The surface this nanobody covers is a patchwork of loops, helices and a little strand, where tryptophans and aliphatic side chains lie beside acidic ones. It belongs to a dienelactone hydrolase domain-containing protein from a flowering plant. Every structure and outcome here reflects how a prediction model sees the interface, and none comes from a laboratory.

Target sequence: MLRSFLASQEPTVELHILNFIETFDAYVVGKEDAPGIVVLQEWWGVDFEIKNHAVKISQLGPGFKALIPDLYRGKVGLDVAEAQHLMDGLDWQGAVKDIRASANWLKANGSKKVWLFVYLLD

Starting nanobody, the first lead: EVQLQESGGGLVQAGGSLRLSCAASGSTIRYLNSGWYRQAPGKQREVVAVILFFGLPLYVDSVKGRFTISRDNAKNTVYLQMNSLKPEDTAVYYCNVRQRGPGIINEWGKGTLVTVSS

Folding the sequences together gives this model.
Amino acid sequence: MLRSFLASQEPTVELHILNFIETFDAYVVGKEDAPGIVVLQEWWGVDFEIKNHAVKISQLGPGFKALIPDLYRGKVGLDVAEAQHLMDGLDWQGAVKDIRASANWLKANGSKKVWLFVYLLD
Amino acid sequence: EVQLQESGGGLVQAGGSLRLSCAASGSTIRYLNSGWYRQAPGKQREVVAVILFFGLPLYVDSVKGRFTISRDNAKNTVYLQMNSLKPEDTAVYYCNVRQRGPGIINEWGKGTLVTVSS
Repeated sequence: MLRSFLASQEPTVELHILNFIETFDAYVVGKEDAPGIVVLQEWWGVDFEIKNHAVKISQLGPGFKALIPDLYRGKVGLDVAEAQHLMDGLDWQGAVKDIRASANWLKANGSKKVWLFVYLLD
Repeated sequence: EVQLQESGGGLVQAGGSLRLSCAASGSTIRYLNSGWYRQAPGKQREVVAVILFFGLPLYVDSVKGRFTISRDNAKNTVYLQMNSLKPEDTAVYYCNVRQRGPGIINEWGKGTLVTVSS
């Protein structure tokens, strides 16, 4: 089941995005017609930190439509053991399908170009 | 704390191949983002390839199709297979692991030199 929301005032909109096999939620922020960025979650899930990063990304330069696919399907690790458990259940090939579905959704919903963004600590 | 040791560097002629290894000790790298970076003389360190915590490999354009990053969790080791090497690949190659957590994890190896002669 796929739906779209206009993120007119920060913060957040939850979306349902269909990949090849299932629907999943995504967090999206930014102008409807801005260039798209798929922002990958960290091992914690789609937590407050990665949502804040997506907001900041959406405000860079001319503006972006930032989307975080929820690879853990709504689950968030609250400690290291939970985060490890969630990661152990994650199939990276399935995550690639989620990323592709997210990029396709952005293209279908106002973004002419779409990039992938990965936060790596420096 | 994770400690990293690179190996596999050396002198190779253009068109040749090398396989770099990054053996990790202290704790598992299973849950970490891992990567290979390089620094040529007079240049800033740059990313070459990363393998994300869930296993997705990503590459810079200049090495796509020539380099392959992989991770063997049982051996706690990250690899970089480098094929079709060019003189511009000459650099010190560094292994890195990182993850946001209760402590910030960001650990680097000492580096291994790769020299590609024409």

Numbering is sequential along each chain rather than following an antibody scheme. All mutations are in the binder, and each trial is built on and compared with the current lead.

## Trial 1

How does L56Y+G101A fare? It is predicted to bind worse. Tyr56 in CDR2 covers the target's Trp92 and Val96 just as leucine does, so the ring finds no new partner. Ala101 in CDR3, replacing a glycine that hardly touches the target, adds backbone hydrogen bonds to Glu42 and Trp44. Losses elsewhere, including binder Tyr31's hydrogen bond to Asp88, may outweigh these gains.

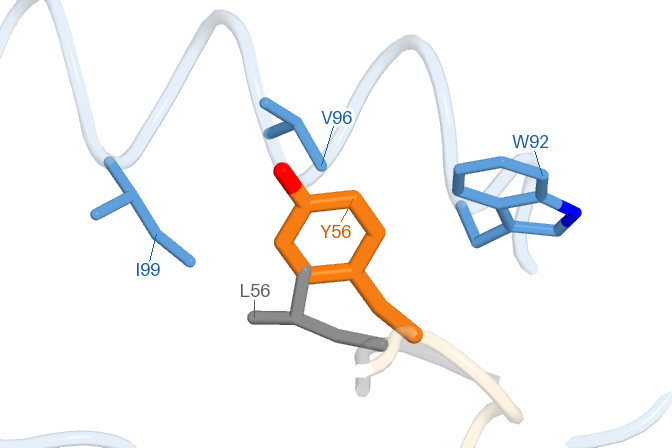
L56Y beside target Trp92, Val96 and Ile99, with the old side chain gray, the new one orange and target residues blue. Only one of the repeated predictions is pictured each time, with dashes for its possible hydrogen bonds; a bond that most other predictions lack is treated as absent in the text.

## Trial 2

What follows from L56K+N106R? The calculation strongly disfavors it and cannot place the binder reliably. Lysine brings a charge to where Leu56 meets the target's nonpolar Trp92 and Val96, a plausible mismatch. Asn106 in CDR3 has no lasting contact to lose, though arginine there could still contribute.

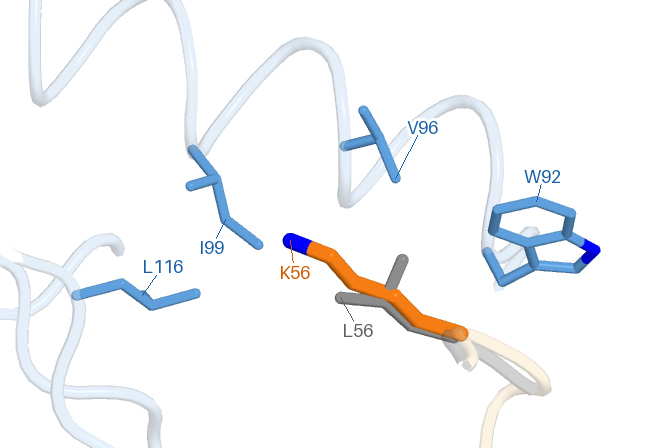
L56K, overlaid on the lead's pose, near target Trp92, Val96 and Leu116.

## Trial 3

What does L52G+G55D do in CDR2? It is expected to reduce affinity sharply, and no dependable pose emerges. Glycine removes the side chain resting on target Val118, while aspartate puts a charge where Gly55 grazes Trp92. Either could unsettle this hydrophobic contact.

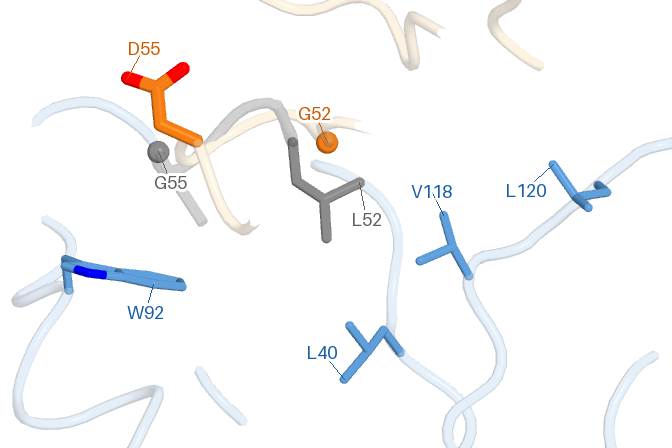
L52G+G55D with target Leu40, Trp92, Val118 and Leu120.

## Trial 4

Does Y31M+N106G change the prediction? It performs about the same in silico, so the lead stays. Tyr31 in CDR1 lies against the target's Trp43, Gln84, Met87 and Asp88, whereas Met31 holds no steady contact, and position 106 remains uninvolved. Binder Arg30 loses its salt bridge to Asp88, but Leu32 moves onto Trp43 and Met87, perhaps compensating for the tyrosine.

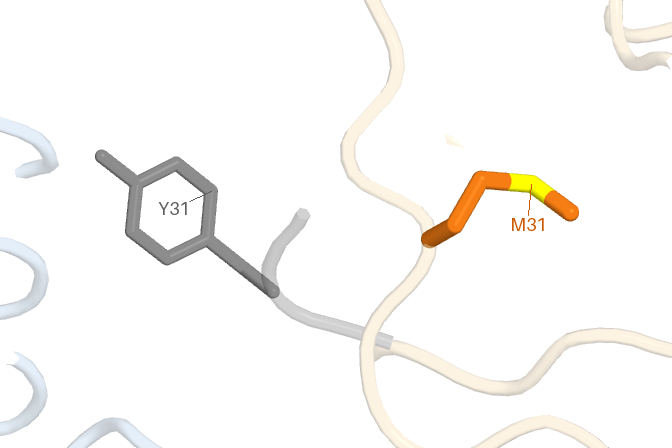
Y31M, with the old binder overlaid on the new pose and no target residue near enough to draw.

## Trial 5

Where does R30K+Y31E leave the design? It is predicted to bind far worse, with no trustworthy pose. Lysine keeps the charge that pairs Arg30 with target Asp88, but glutamate replaces that aspartate's hydrogen-bonding partner with a like charge. Since trial 4 tolerates losing both interactions, added repulsion is a likelier explanation than their loss alone.

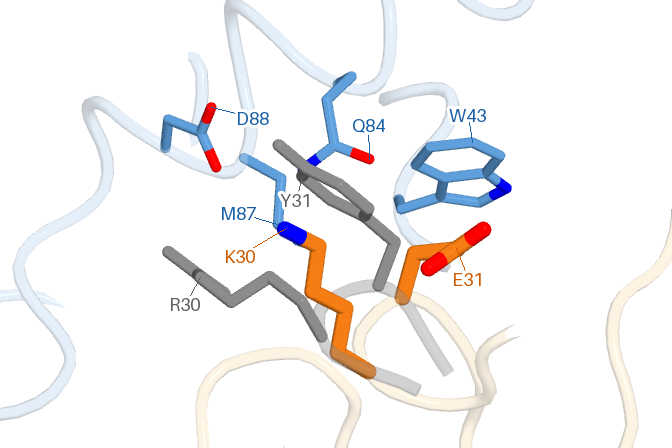
R30K+Y31E beside target Trp43, Gln84, Met87 and Asp88.

## Trial 6

How is Q99I+R100K received in CDR3? It underperforms badly in silico, leaving the binder's placement uncertain. In the lead, Gln99 rests on target Trp43, and Arg100 forms salt bridges with Glu42 and Asp47. Isoleucine cannot hydrogen-bond through its side chain, and lysine lacks arginine's broad, flat tip, but their effects cannot be separated.

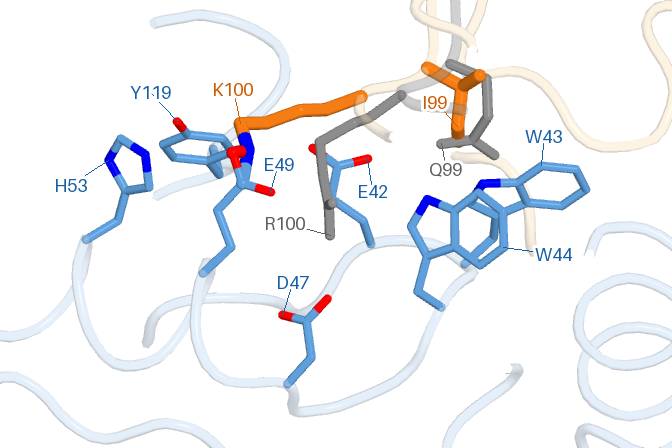
Q99I+R100K among target Glu42, Trp43, Trp44, Asp47 and Glu49.

## Trial 7

What about Q99H+I104L in the same loop? The calculation disfavors it. His99 only skims the target's Glu42, Trp43 and Trp44, where glutamine sits firmly on Trp43, and Leu104 gives up isoleucine's faint contact with Leu121. Binder Tyr31 also lets go of Asp88. The rigid histidine ring may fit less well than a flexible amide.

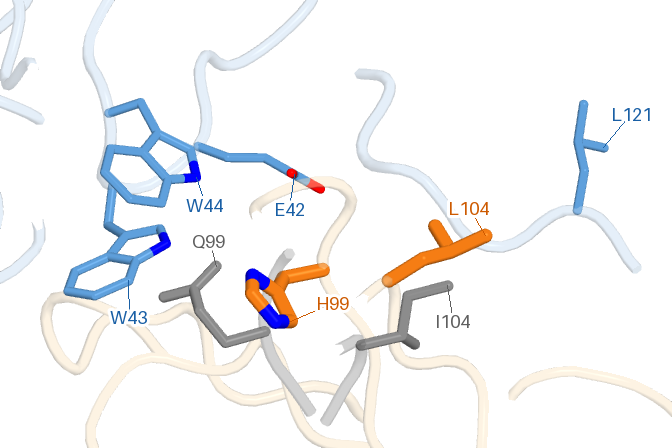
Q99H+I104L near target Glu42, Trp43, Trp44 and Leu121.

## Trial 8

What is the effect of Y31W+N33S in CDR1? It is expected to reduce affinity. Trp31 retains the target's Trp43, Gln84 and Met87 but loses Asp88, and the shorter Ser33 only brushes Leu120, which asparagine leans against. The pose shifts and binder Phe54 leaves Leu71, possibly because the larger ring needs room.

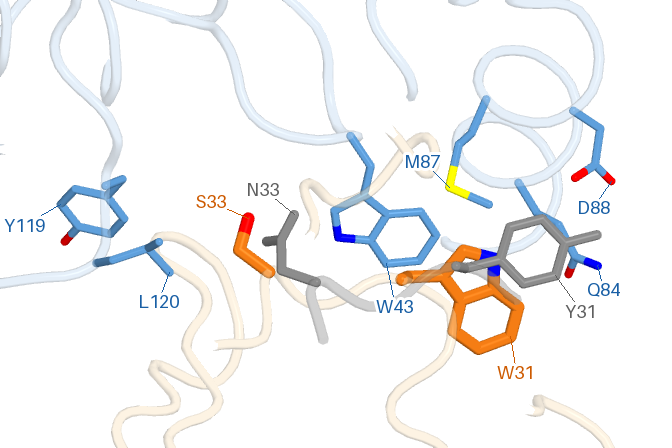
Y31W+N33S with target Trp43, Gln84, Met87, Asp88 and Leu120.

## Trial 9

How does Y31P+G55A compare? It outperforms the current lead in silico and replaces it. Pro31 keeps contact with the target's Trp43 and Met87 while giving up Gln84 and Asp88, and Ala55 has no steady partner. Binder Arg30 now reaches Met87, Phe53 reaches Leu90, and Gln99 hydrogen-bonds to Trp43. A compact proline may let its neighbors settle closer, although alanine could also help by restraining CDR2.

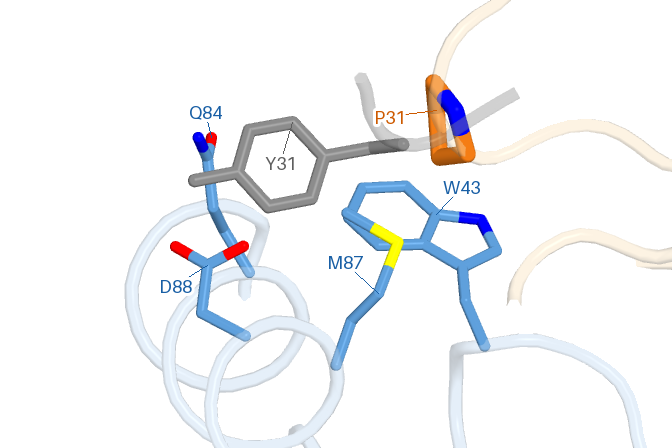
Y31P beside target Trp43, Gln84, Met87 and Asp88.

## Trial 10

What happens with F54I+N106Y? Predicted binding is much worse, and the model finds no convincing pose. Phe54 in CDR2 occupies a hydrophobic pocket formed by the target's Leu71, Leu90, Trp92 and Ala95. Isoleucine is also nonpolar, but its shorter, branched shape probably fills the pocket poorly. Tyr106 replaces a residue with no regular contact, and its share is unknown.

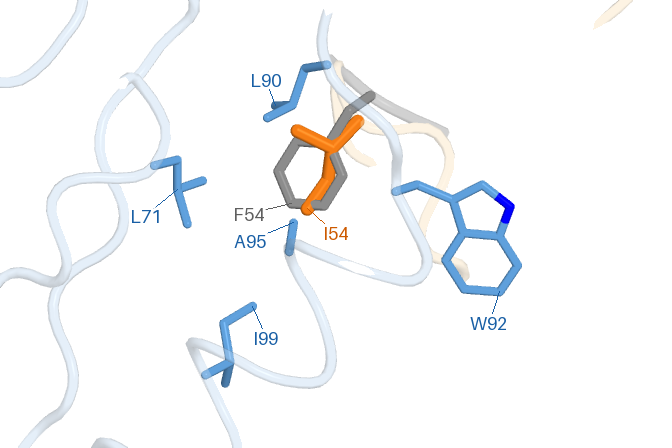
F54I among target Leu71, Leu90, Trp92 and Ala95.

## Trial 11

Which way does N33D+L52F move the design? Expected affinity is essentially unchanged, and the lead is kept. Both original residues barely reach the target in this lead. Phe52 now presses against target Leu40, and the binder's framework gains contacts with Tyr119 and Leu120, but Asp33 sits near the like charge of Glu42. Better packing and repulsion may cancel.

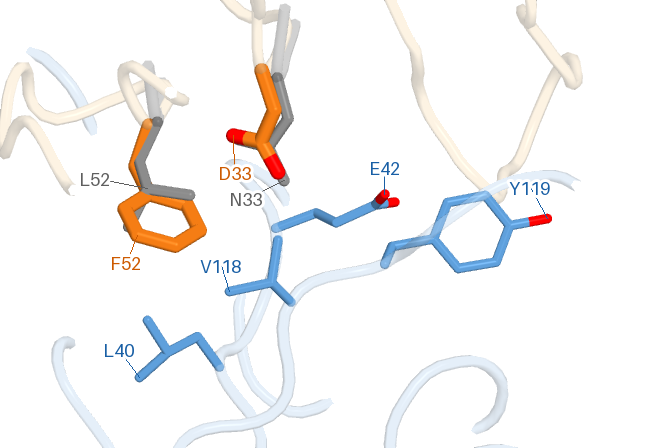
N33D+L52F near target Leu40, Glu42, Val118 and Tyr119.

## Trial 12

How does P31Y+R100K turn out? It is strongly disfavored by the calculation. Tyr31 recovers its hydrogen bond to target Asp88, but the contacts that binder Arg30 and Phe53 gained in trial 9 disappear. Lys100 keeps arginine's salt bridge, which in this lead is with Glu49, and adds Tyr119, yet loses Glu42 and His53. Both trials with this lysine fare very poorly, suggesting that positive charge alone is not enough.

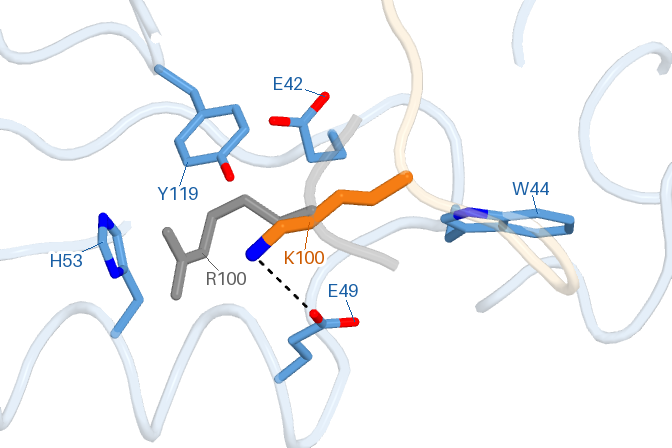
R100K with target Glu42, Trp44, Glu49, His53 and Tyr119.

## Trial 13

What comes of G35D+N96W? The variant underperforms in silico. Neither position holds a steady target contact before or after, yet the pose shifts, separating binder Arg30 from Met87 and Asp88, and Phe54 from Leu71. Added charge and bulk at the bases of CDR1 and CDR3 may disturb the loops indirectly.

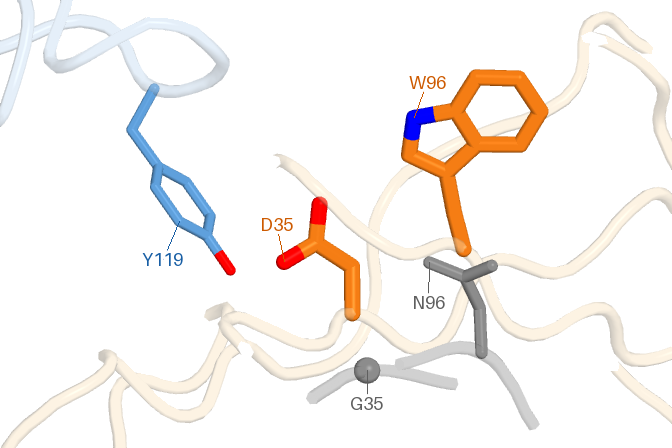
G35D+N96W near target Tyr119.

## Trial 14

What does the model make of F54Y+R98K? It predicts far worse binding and settles on no credible pose. Tyrosine adds a hydroxyl to the ring in the target's Leu71 pocket, where a polar group may lack a partner. Lysine may also fail to reproduce the hold of CDR3's Arg98, which hydrogen-bonds to the backbone of target Leu120 and forms a salt bridge with Asp122.

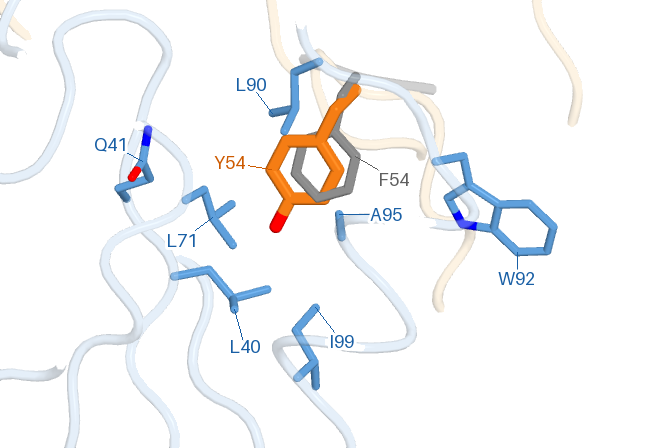
F54Y among target Leu71, Leu90, Trp92 and Ala95.

## Trial 15

What is the verdict on L58F+R100V? The calculation favors it, and it becomes the current lead. Phe58 in CDR2 meets the same target residues as leucine, Leu116 and Val118, perhaps covering them more fully. Val100 gives up the salt bridge to Glu49 but keeps the backbone hydrogen bond to Glu42 and the packing against Glu42 and His53. A positive charge therefore appears dispensable here, though either mutation could supply the gain.

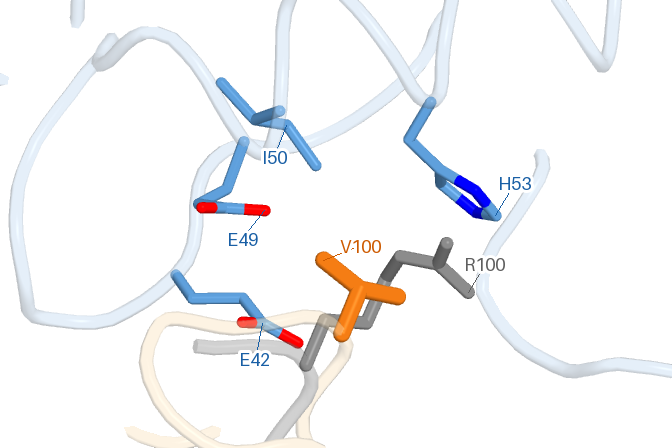
R100V beside target Glu42, Glu49, Ile50 and His53.

## Trial 16

How does P31F+V100R perform? It is predicted to bind worse. Phe31 adds target Gln84 to proline's contacts. Arg100 hydrogen-bonds to His53, but loses valine's packing on Glu42 and does not recover the Glu49 salt bridge. Binder Gln99 also loses its hydrogen bond to Trp44. Larger side chains at these positions may seat the loops less well.

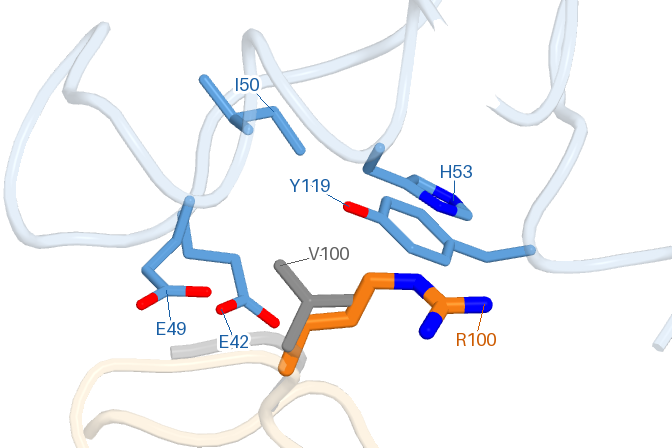
V100R near target Glu42, Glu49, His53 and Tyr119.

## Trial 17

What results from F53T+F54Y in CDR2? A large drop in affinity is expected, with no reliable pose. Threonine is probably too small to replace Phe53 across the target's Glu42, Trp43, Met87 and Leu90, and tyrosine again brings a hydroxyl to the neighboring pocket. Every trial that replaces Phe54 fares very poorly, although each includes a second mutation.

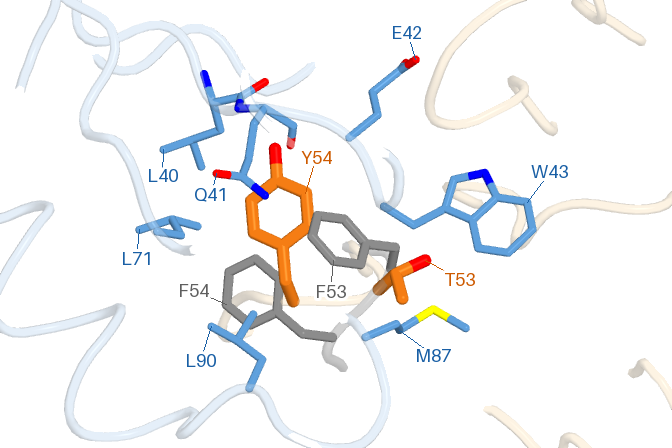
F53T+F54Y, overlaid on the lead's pose, with target Trp43, Leu71, Met87 and Leu90.

## What the target wants

The best design is the lead from trial 15, carrying Y31P+G55A+L58F+R100V. It is predicted to bind far better than the starting nanobody, with moderate confidence in its modelled interface.

Final sequence: EVQLQESGGGLVQAGGSLRLSCAASGSTIRPLNSGWYRQAPGKQREVVAVILFFALPFYVDSVKGRFTISRDNAKNTVYLQMNSLKPEDTAVYYCNVRQVGPGIINEWGKGTLVTVSS

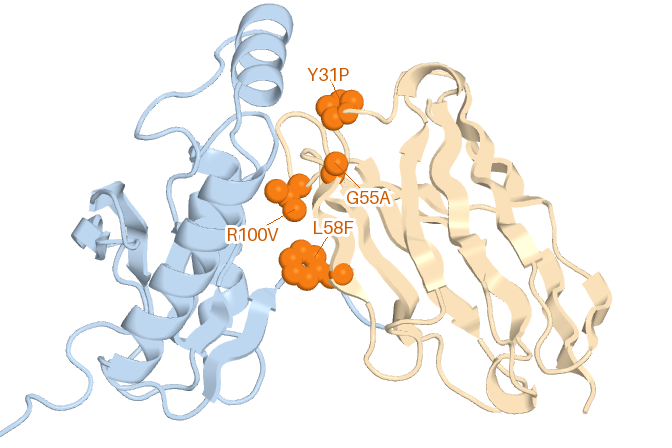
The final complex, with the target pale blue, the binder pale orange and the side chains that differ from the start as orange spheres.

The predictions favor a hydrophobic CDR2. Binder Phe53 spans the target's Trp43, Met87 and Leu90, Phe54 fills the pocket between Leu71 and Trp92, Leu56 covers Trp92 and Val96, and Phe58 lies on Leu116 and Val118. In CDR1 they favor a compact proline at 31 against Trp43 and Met87, with Arg30 paired to Asp88.

In CDR3, the favored design uses Arg98 against target Leu120 and Gln99 to hydrogen-bond with Trp43 and Trp44. A small nonpolar valine at 100 suffices against Glu42 and His53, while the backbone at 100 and 101 hydrogen-bonds to Glu42.

The predictions argue against replacing Phe53 or Phe54, placing charges at 55 or 56, using glutamate or a large ring at 31, putting lysine at 100, and crowding positions 35 and 96. Because mutations are always tested in pairs, these preferences remain inferences about the individual positions.